The binder covers a helical surface of shikimate kinase from a Lachnospiraceae bacterium, where exposed tyrosine, leucine and methionine side chains lie among polar and charged ones. It is a 68-residue minibinder that meets this surface with two helices joined by a loop.

Target sequence: MSLILEGFMGCGKSAIGRRLADRLGLAFIDTDAEIERKQRCSISDIFRESGEEAFRQMETSQLYSLELEGSEAVISLGGGTPMRDANMRVLKRLGKIIYLKASPGILLGRLEEEKDGRPMLAGYELKKRVESLLEEREGRYLEIADSVVELEGADIDTECLKVIGAYEELK

Starting binder: MLERLERRARRVRRRLRSLLRRIDRVARSKPSAEANAEMDRLGDQFSVAMTRLRELRRRIRRIRRAMA

In silico complex, binder last:
Amino acid sequence: MSLILEGFMGCGKSAIGRRLADRLGLAFIDTDAEIERKQRCSISDIFRESGEEAFRQMETSQLYSLELEGSEAVISLGGGTPMRDANMRVLKRLGKIIYLKASPGILLGRLEEEKDGRPMLAGYELKKRVESLLEEREGRYLEIADSVVELEGADIDTECLKVIGAYEELK
Amino acid sequence: MLERLERRARRVRRRLRSLLRRIDRVARSKPSAEANAEMDRLGDQFSVAMTRLRELRRRIRRIRRAMA
């Protein structure tokens, strides 16, 4: 039974997931990275050259591959992976799903750290876009999650301990 | 009886590997309504076979525990 991490892009799934895998003595799998490795190109290139539906089919194929392999792992999902019904059914068979919930404020703070010259008004509109997109997706994250861990922007080890605690309660 | 269950599980696993190869091929093909429909059919077959494999594995584990 695998530990599956879902959440909005930029919430830290891969960083937290990598540290969790180390602490639990499990393999770490980033499904987006696995698709990029198999296709030998970026997800952006896949969208550009083949379209979003092709990428979503590749996501689904990757989940079936993980299910058949049957190895216990920490699995970090792409932000859109839970939105497809076929993926939801496979994920529920793969393991326990933890939603890493980050506030728009935390997500915005990370995006603003990367910004270069954007005015405060752009930051306000980015906040509205993040809130809108999160509201669109969070219903599905909550629907499939076995547990929710609220990320507070603490250091990665503190956040990992919260996730481990939630995972142990699900066992 | 355990040997028969193990042979059945191996057969189902081989079918699942064959289905996965076809799923991979469709996922890499040019998107189309036909490709989407084929993916759905293969996915349904995979899910049914995977459920069967899980059931066989449960039965095998139960028997092995009873023998231990």

All structures and outcomes here are computed rather than measured, with each effect drawn from a comparison of predicted interfaces. Substitutions are made in the working design, the best binder so far.

## Design 1

Problem: Does A27T/P31Y/M50D retain less predicted affinity than the starting binder?

Solution: Yes, far less, so it is dropped. Originally, binder Ala27 touches target Gln57 and Met58, loop residue Pro31 meets target Ala54, and binder Met50 meets target Glu67. The variant cannot be placed reliably, so contacts cannot identify a culprit.

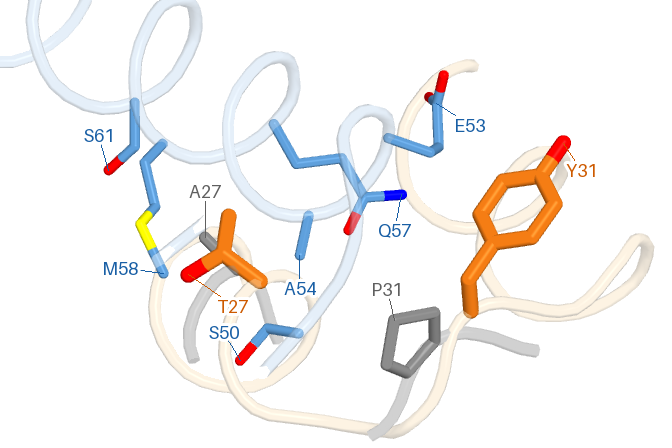
A27T/P31Y near target Ala54, Gln57 and Met58, with old side chains gray, new ones orange and target residues blue. Only one of the repeated predictions is pictured each time, with dashes for its possible hydrogen bonds; some don't hold up in repeat predictions, and the text doesn't count them.

## Design 2

Problem: Is the A27I variant a weaker or stronger partner?

Solution: Stronger, the prediction suggests, and it becomes the working design. Like alanine, this first-helix isoleucine rests against target Gln57 and Met58. Its larger hydrocarbon group probably fills the space better, outweighing contacts lost elsewhere with target Ser61 and Arg93.

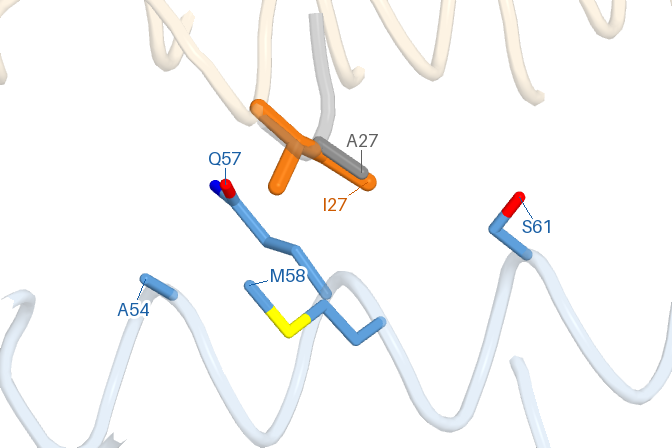
A27I beside target Gln57 and Met58.

## Design 3

Problem: How does L20V/G43R rate as a change to predicted binding?

Solution: Very harmful, most likely. Binder Leu20 lies against target Tyr64 and Ser65, whereas valine hardly reaches the surface. Replacing binder Gly43, arginine adds packing and a hydrogen bond to target Gln57's backbone, but binder Asn36 and Met39 lose that glutamine. A cavity, crowding or both may be responsible.

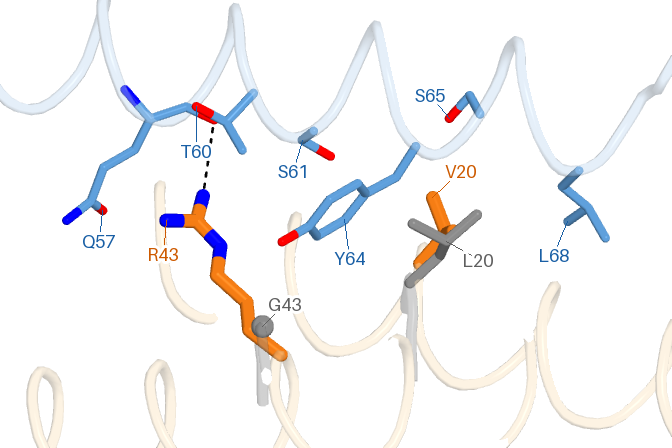
L20V/G43R with target Gln57, Thr60, Tyr64 and Ser65.

## Design 4

Problem: Does I27F/F46Y/R54L retain less modelled affinity than the working design?

Solution: Yes, much less. Beforehand, binder Ile27 meets target Gln57 and Met58, while binder Phe46 and Arg54 meet target Tyr64 and Arg93, respectively. No dependable arrangement emerges afterward. Phenylalanine may be too bulky at position 27, though its effect is not isolated.

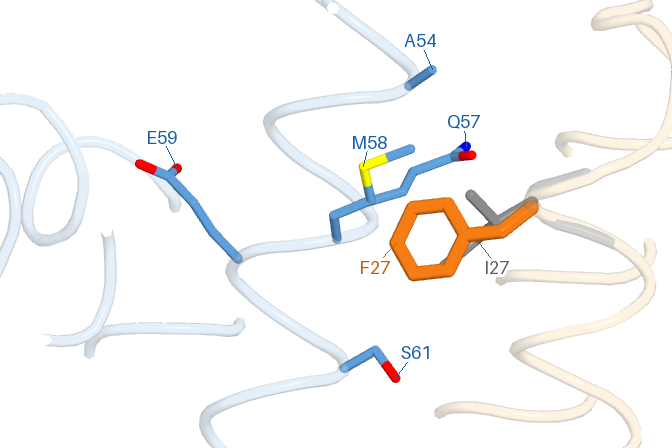
I27F overlaid on the earlier design's pose, near target Gln57, Met58 and Ser61.

## Design 5

Problem: Does I27Q make a weaker or stronger partner?

Solution: Much weaker, by prediction. Glutamine forms hydrogen bonds to target Ser61 and the backbone of target Gln57, but gives up isoleucine's contact with target Met58. Binder Asp24 also loses its bond to that serine. The new bonds apparently cannot repay these losses.

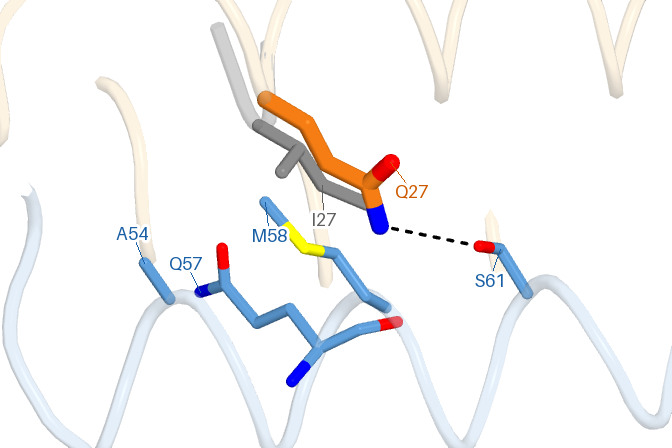
I27Q among target Gln57, Met58 and Ser61.

## Design 6

Problem: How does R57K rate for computed binding?

Solution: Neutral, most likely, and it is not adopted. Binder Arg57, on the second helix, only grazes target Glu67 and Leu68. Lysine keeps the charge and makes no lasting contact, so little seems at stake.

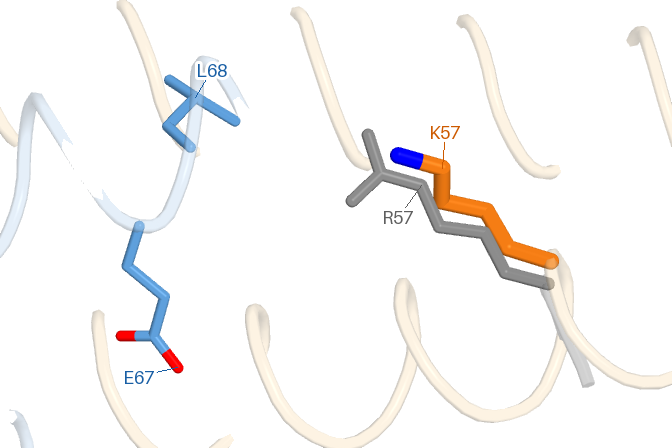
R57K near target Glu67 and Leu68.

## Design 7

Problem: Is R13Y/F46V/R54W expected to retain less affinity?

Solution: Yes, it retains less. Binder Tyr13 still touches target Leu68 but lacks arginine's hydrogen bond to its backbone. Binder Val46 offers target Tyr64 a smaller surface than phenylalanine, and binder Trp54 loses the contact with target Arg93. Any of these could contribute.

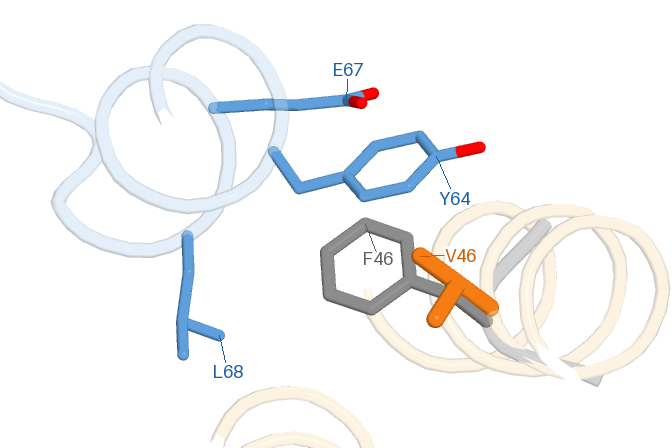
F46V beside target Tyr64, Glu67 and Leu68.

## Design 8

Problem: Is the I27E variant a weaker or stronger partner?

Solution: Far weaker, as modelled. Glutamate keeps contact with target Met58, loses target Gln57, and takes over binder Asp24's hydrogen bond to target Ser61. Together with I27Q, this suggests that polar groups here sacrifice nonpolar packing merely to compete with a neighbor.

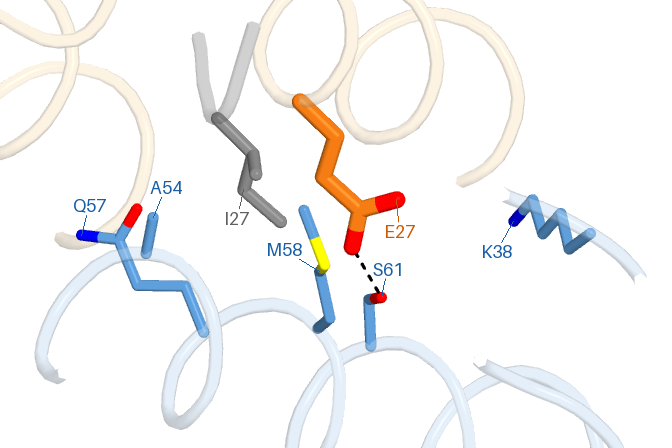
I27E with target Gln57, Met58 and Ser61.

## Design 9

Problem: How does P31Q/S47N rate for predicted binding?

Solution: Beneficial, most likely, and both substitutions join the working design. Binder Ser47 scarcely reaches target Arg93, while the longer asparagine hydrogen-bonds to it. In the loop, glutamine brushes target Ser50, Glu53, Ala54 and Gln57, where proline has no persistent contact. The bond is a plausible cause, but either substitution could help.

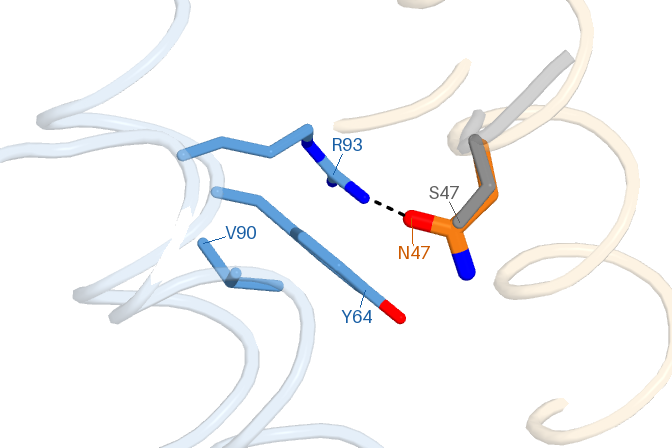
S47N near target Val90 and Arg93.

## Design 10

Problem: Does M50L/R54S retain less computed affinity than the working design?

Solution: Yes, far less. Leucine preserves methionine's contact with target Glu67. Serine removes the repulsion between binder Arg54 and target Arg93, but also their packing, which may matter more.

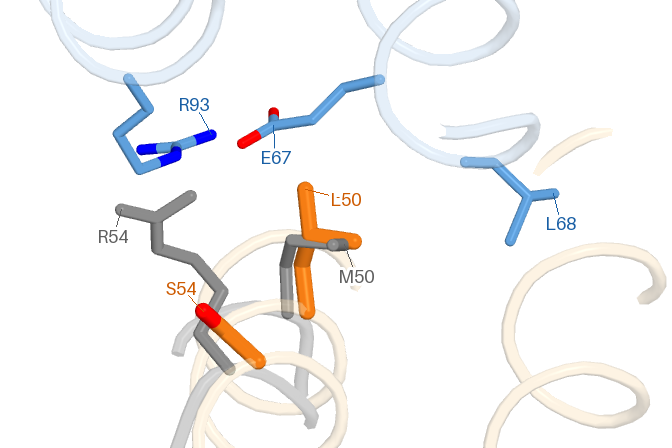
M50L/R54S facing target Glu67, Leu68 and Arg93.

## Design 11

Problem: Is F46M/M50L/R54F predicted to make a weaker or stronger partner?

Solution: Apparently neither, so the working design stands. Binder Met46 still meets target Tyr64, binder Leu50 touches target Tyr64 as well as Glu67, and binder Phe54 lies against target Arg93 without repulsion. Compared with Design 10, this hints that packing at position 54 matters, although F46M and other shifted contacts complicate the comparison.

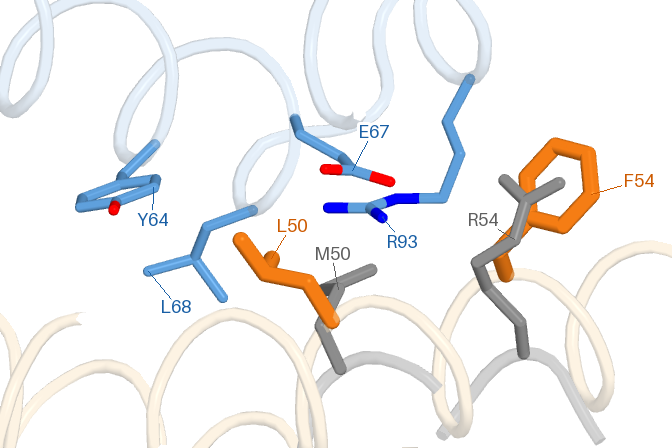
M50L/R54F with target Tyr64, Glu67 and Arg93.

## Design 12

Problem: How does D24H/Q31R/R54D rate for modelled binding?

Solution: Very harmful, most likely. Histidine keeps binder Asp24's hydrogen bond to target Ser61 but loses its salt bridge to target Lys38. Binder Arg31 settles against target Glu53. Binder Asp54 leaves target Arg93 and brings negative charge near target Glu67, plausibly part of the cost.

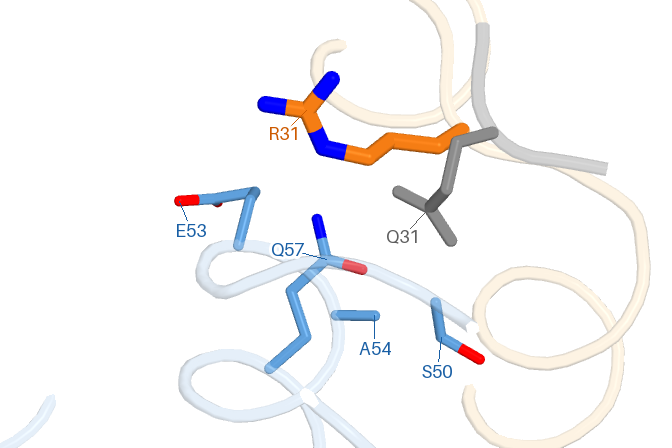
Q31R near target Ser50, Glu53 and Ala54.

## Design 13

Problem: Does L16K/D24T/Q31L retain less predicted affinity?

Solution: Yes, much less. In the working design, binder Leu16 covers target Leu68, binder Asp24 bonds to target Lys38 and Ser61, and binder Gln31 skims the surface. The variant's placement is too uncertain to explain the loss, though lysine is chemically a poor match for a leucine patch.

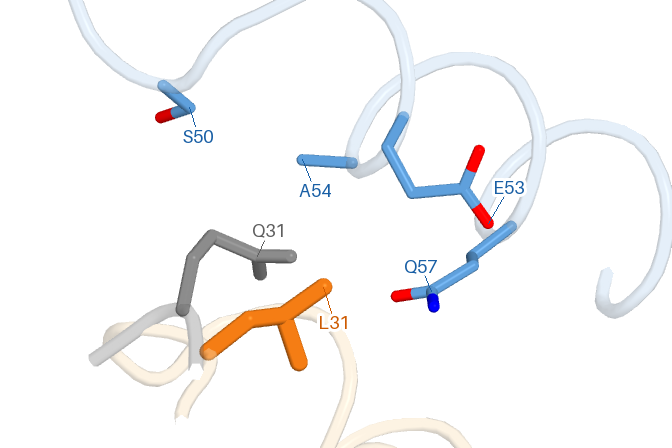
Q31L overlaid on the earlier design's pose, near target Glu53, Ala54 and Gln57.

## Design 14

Problem: Is N47D/I63V a weaker or stronger partner?

Solution: Neither, the computation suggests, and it is set aside. Binder Asp47 exchanges asparagine's hydrogen bond for salt bridges with target Arg89 and Arg93, while binder position 63 stays out of regular contact. The cost of stripping water from the charges may cancel their attraction.

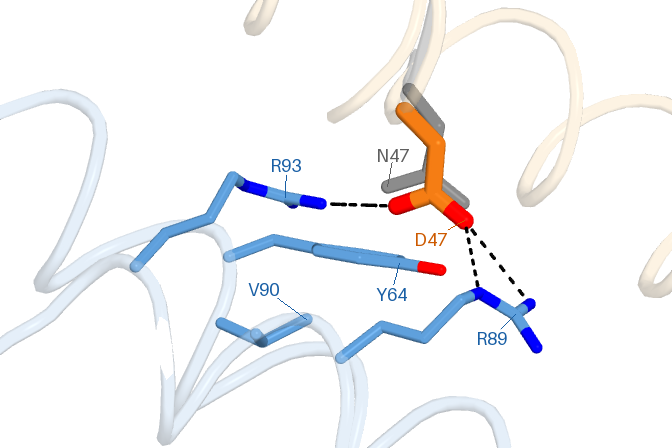
N47D beside target Arg89 and Arg93.

## Design 15

Problem: How does D24N/M39F/F46Y rate for expected binding?

Solution: Beneficial, most likely, and all three are carried forward. Binder Asn24 keeps the bond to target Ser61 without the salt bridge to target Lys38. Binder Phe39 extends methionine's packing on target Gln57 to Thr60. Binder Tyr46 stays against target Tyr64, adding hydrogen bonds to its backbone and to target Glu67. Credit cannot be divided, but F46Y also appears in Design 4, showing that a poor combination need not condemn each member.

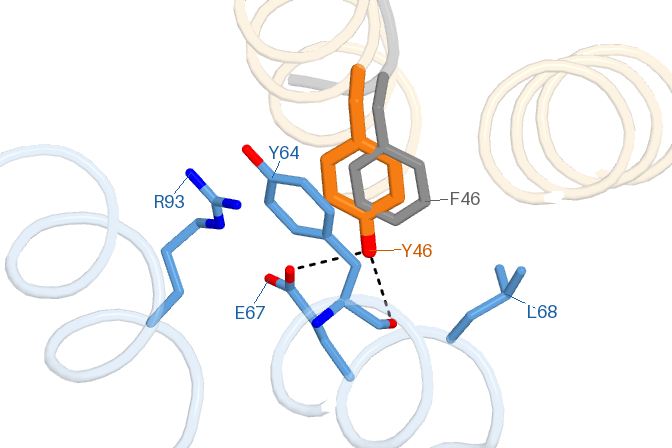
F46Y with target Tyr64 and Glu67.

## Design 16

Problem: Does F39S/G43I retain less modelled affinity than the working design?

Solution: Yes, far less. Serine gives up most of binder Phe39's contact with target Gln57 and Thr60. Binder Ile43 presses on target Tyr64, which glycine only grazes, while binder Arg17, Ile23 and Asn36 lose contacts. Lost packing and crowding may both contribute.

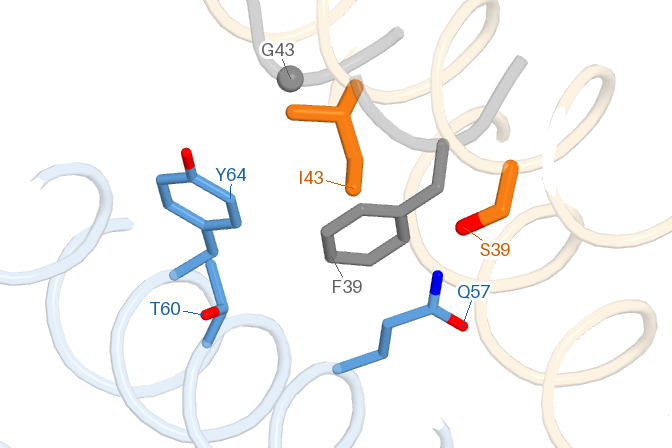
F39S/G43I facing target Gln57, Thr60 and Tyr64.

## Design 17

Problem: Is the F39P variant a weaker or stronger partner?

Solution: Weaker, by prediction, so phenylalanine stays. Proline touches target Gln57 but not Thr60, and binder Asn36 loses its hydrogen bond to that glutamine. Lacking a backbone amide hydrogen, proline may also distort the second helix.

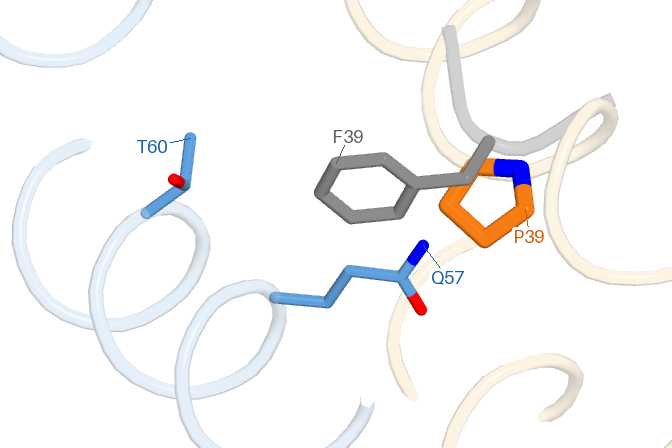
F39P beside target Gln57 and Thr60.

## What the predictions favor

The best overall is Design 15, which carries D24N/A27I/P31Q/M39F/F46Y/S47N. Its interface is confidently modelled, and its predicted binding is far better than the starting binder's.

Final sequence: MLERLERRARRVRRRLRSLLRRINRVIRSKQSAEANAEFDRLGDQYNVAMTRLRELRRRIRRIRRAMA

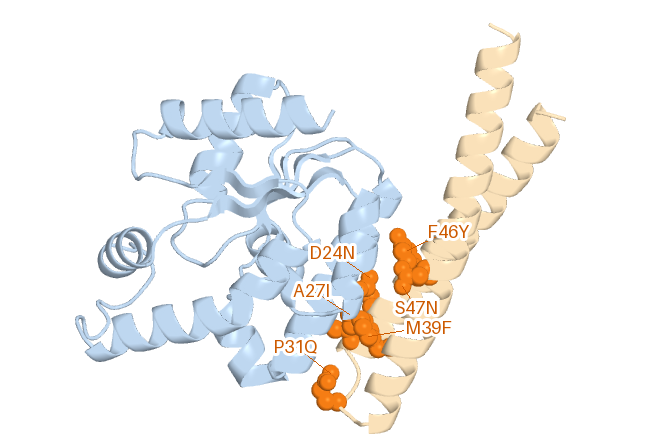
The whole final complex, with the target pale blue, the binder pale orange and side chains that differ from the start as orange spheres.

On the binder's first helix, the clearest preference is for a medium-sized nonpolar side chain at position 27, with isoleucine against target Gln57 and Met58. The favored design also keeps nonpolar Leu16, Leu20 and Ile23 over the patch around target Tyr64 and Leu68. Binder Arg13 bonds to target Leu68's backbone, and asparagine or aspartate at binder position 24 bonds to target Ser61.

On the second helix, the predictions favor binder Phe39 across target Gln57 and Thr60, with binder Asn36 bonded to that glutamine, and binder Tyr46 engaging target Tyr64 and Glu67. They accept asparagine or aspartate at binder position 47 facing target Arg93, methionine or leucine at 50, and arginine or phenylalanine at 54 to lie against the same target arginine. Most of these preferences come from combined substitutions and are less certain.

The predictions argue against glutamine or glutamate at binder position 27 and proline at 39. More tentatively, they disfavor shrinking positions 20, 39 or 54, adding bulk at Gly43, and placing acidic side chains near target Glu67. A new hydrogen bond or salt bridge does not by itself improve predicted binding, especially when it displaces existing contacts.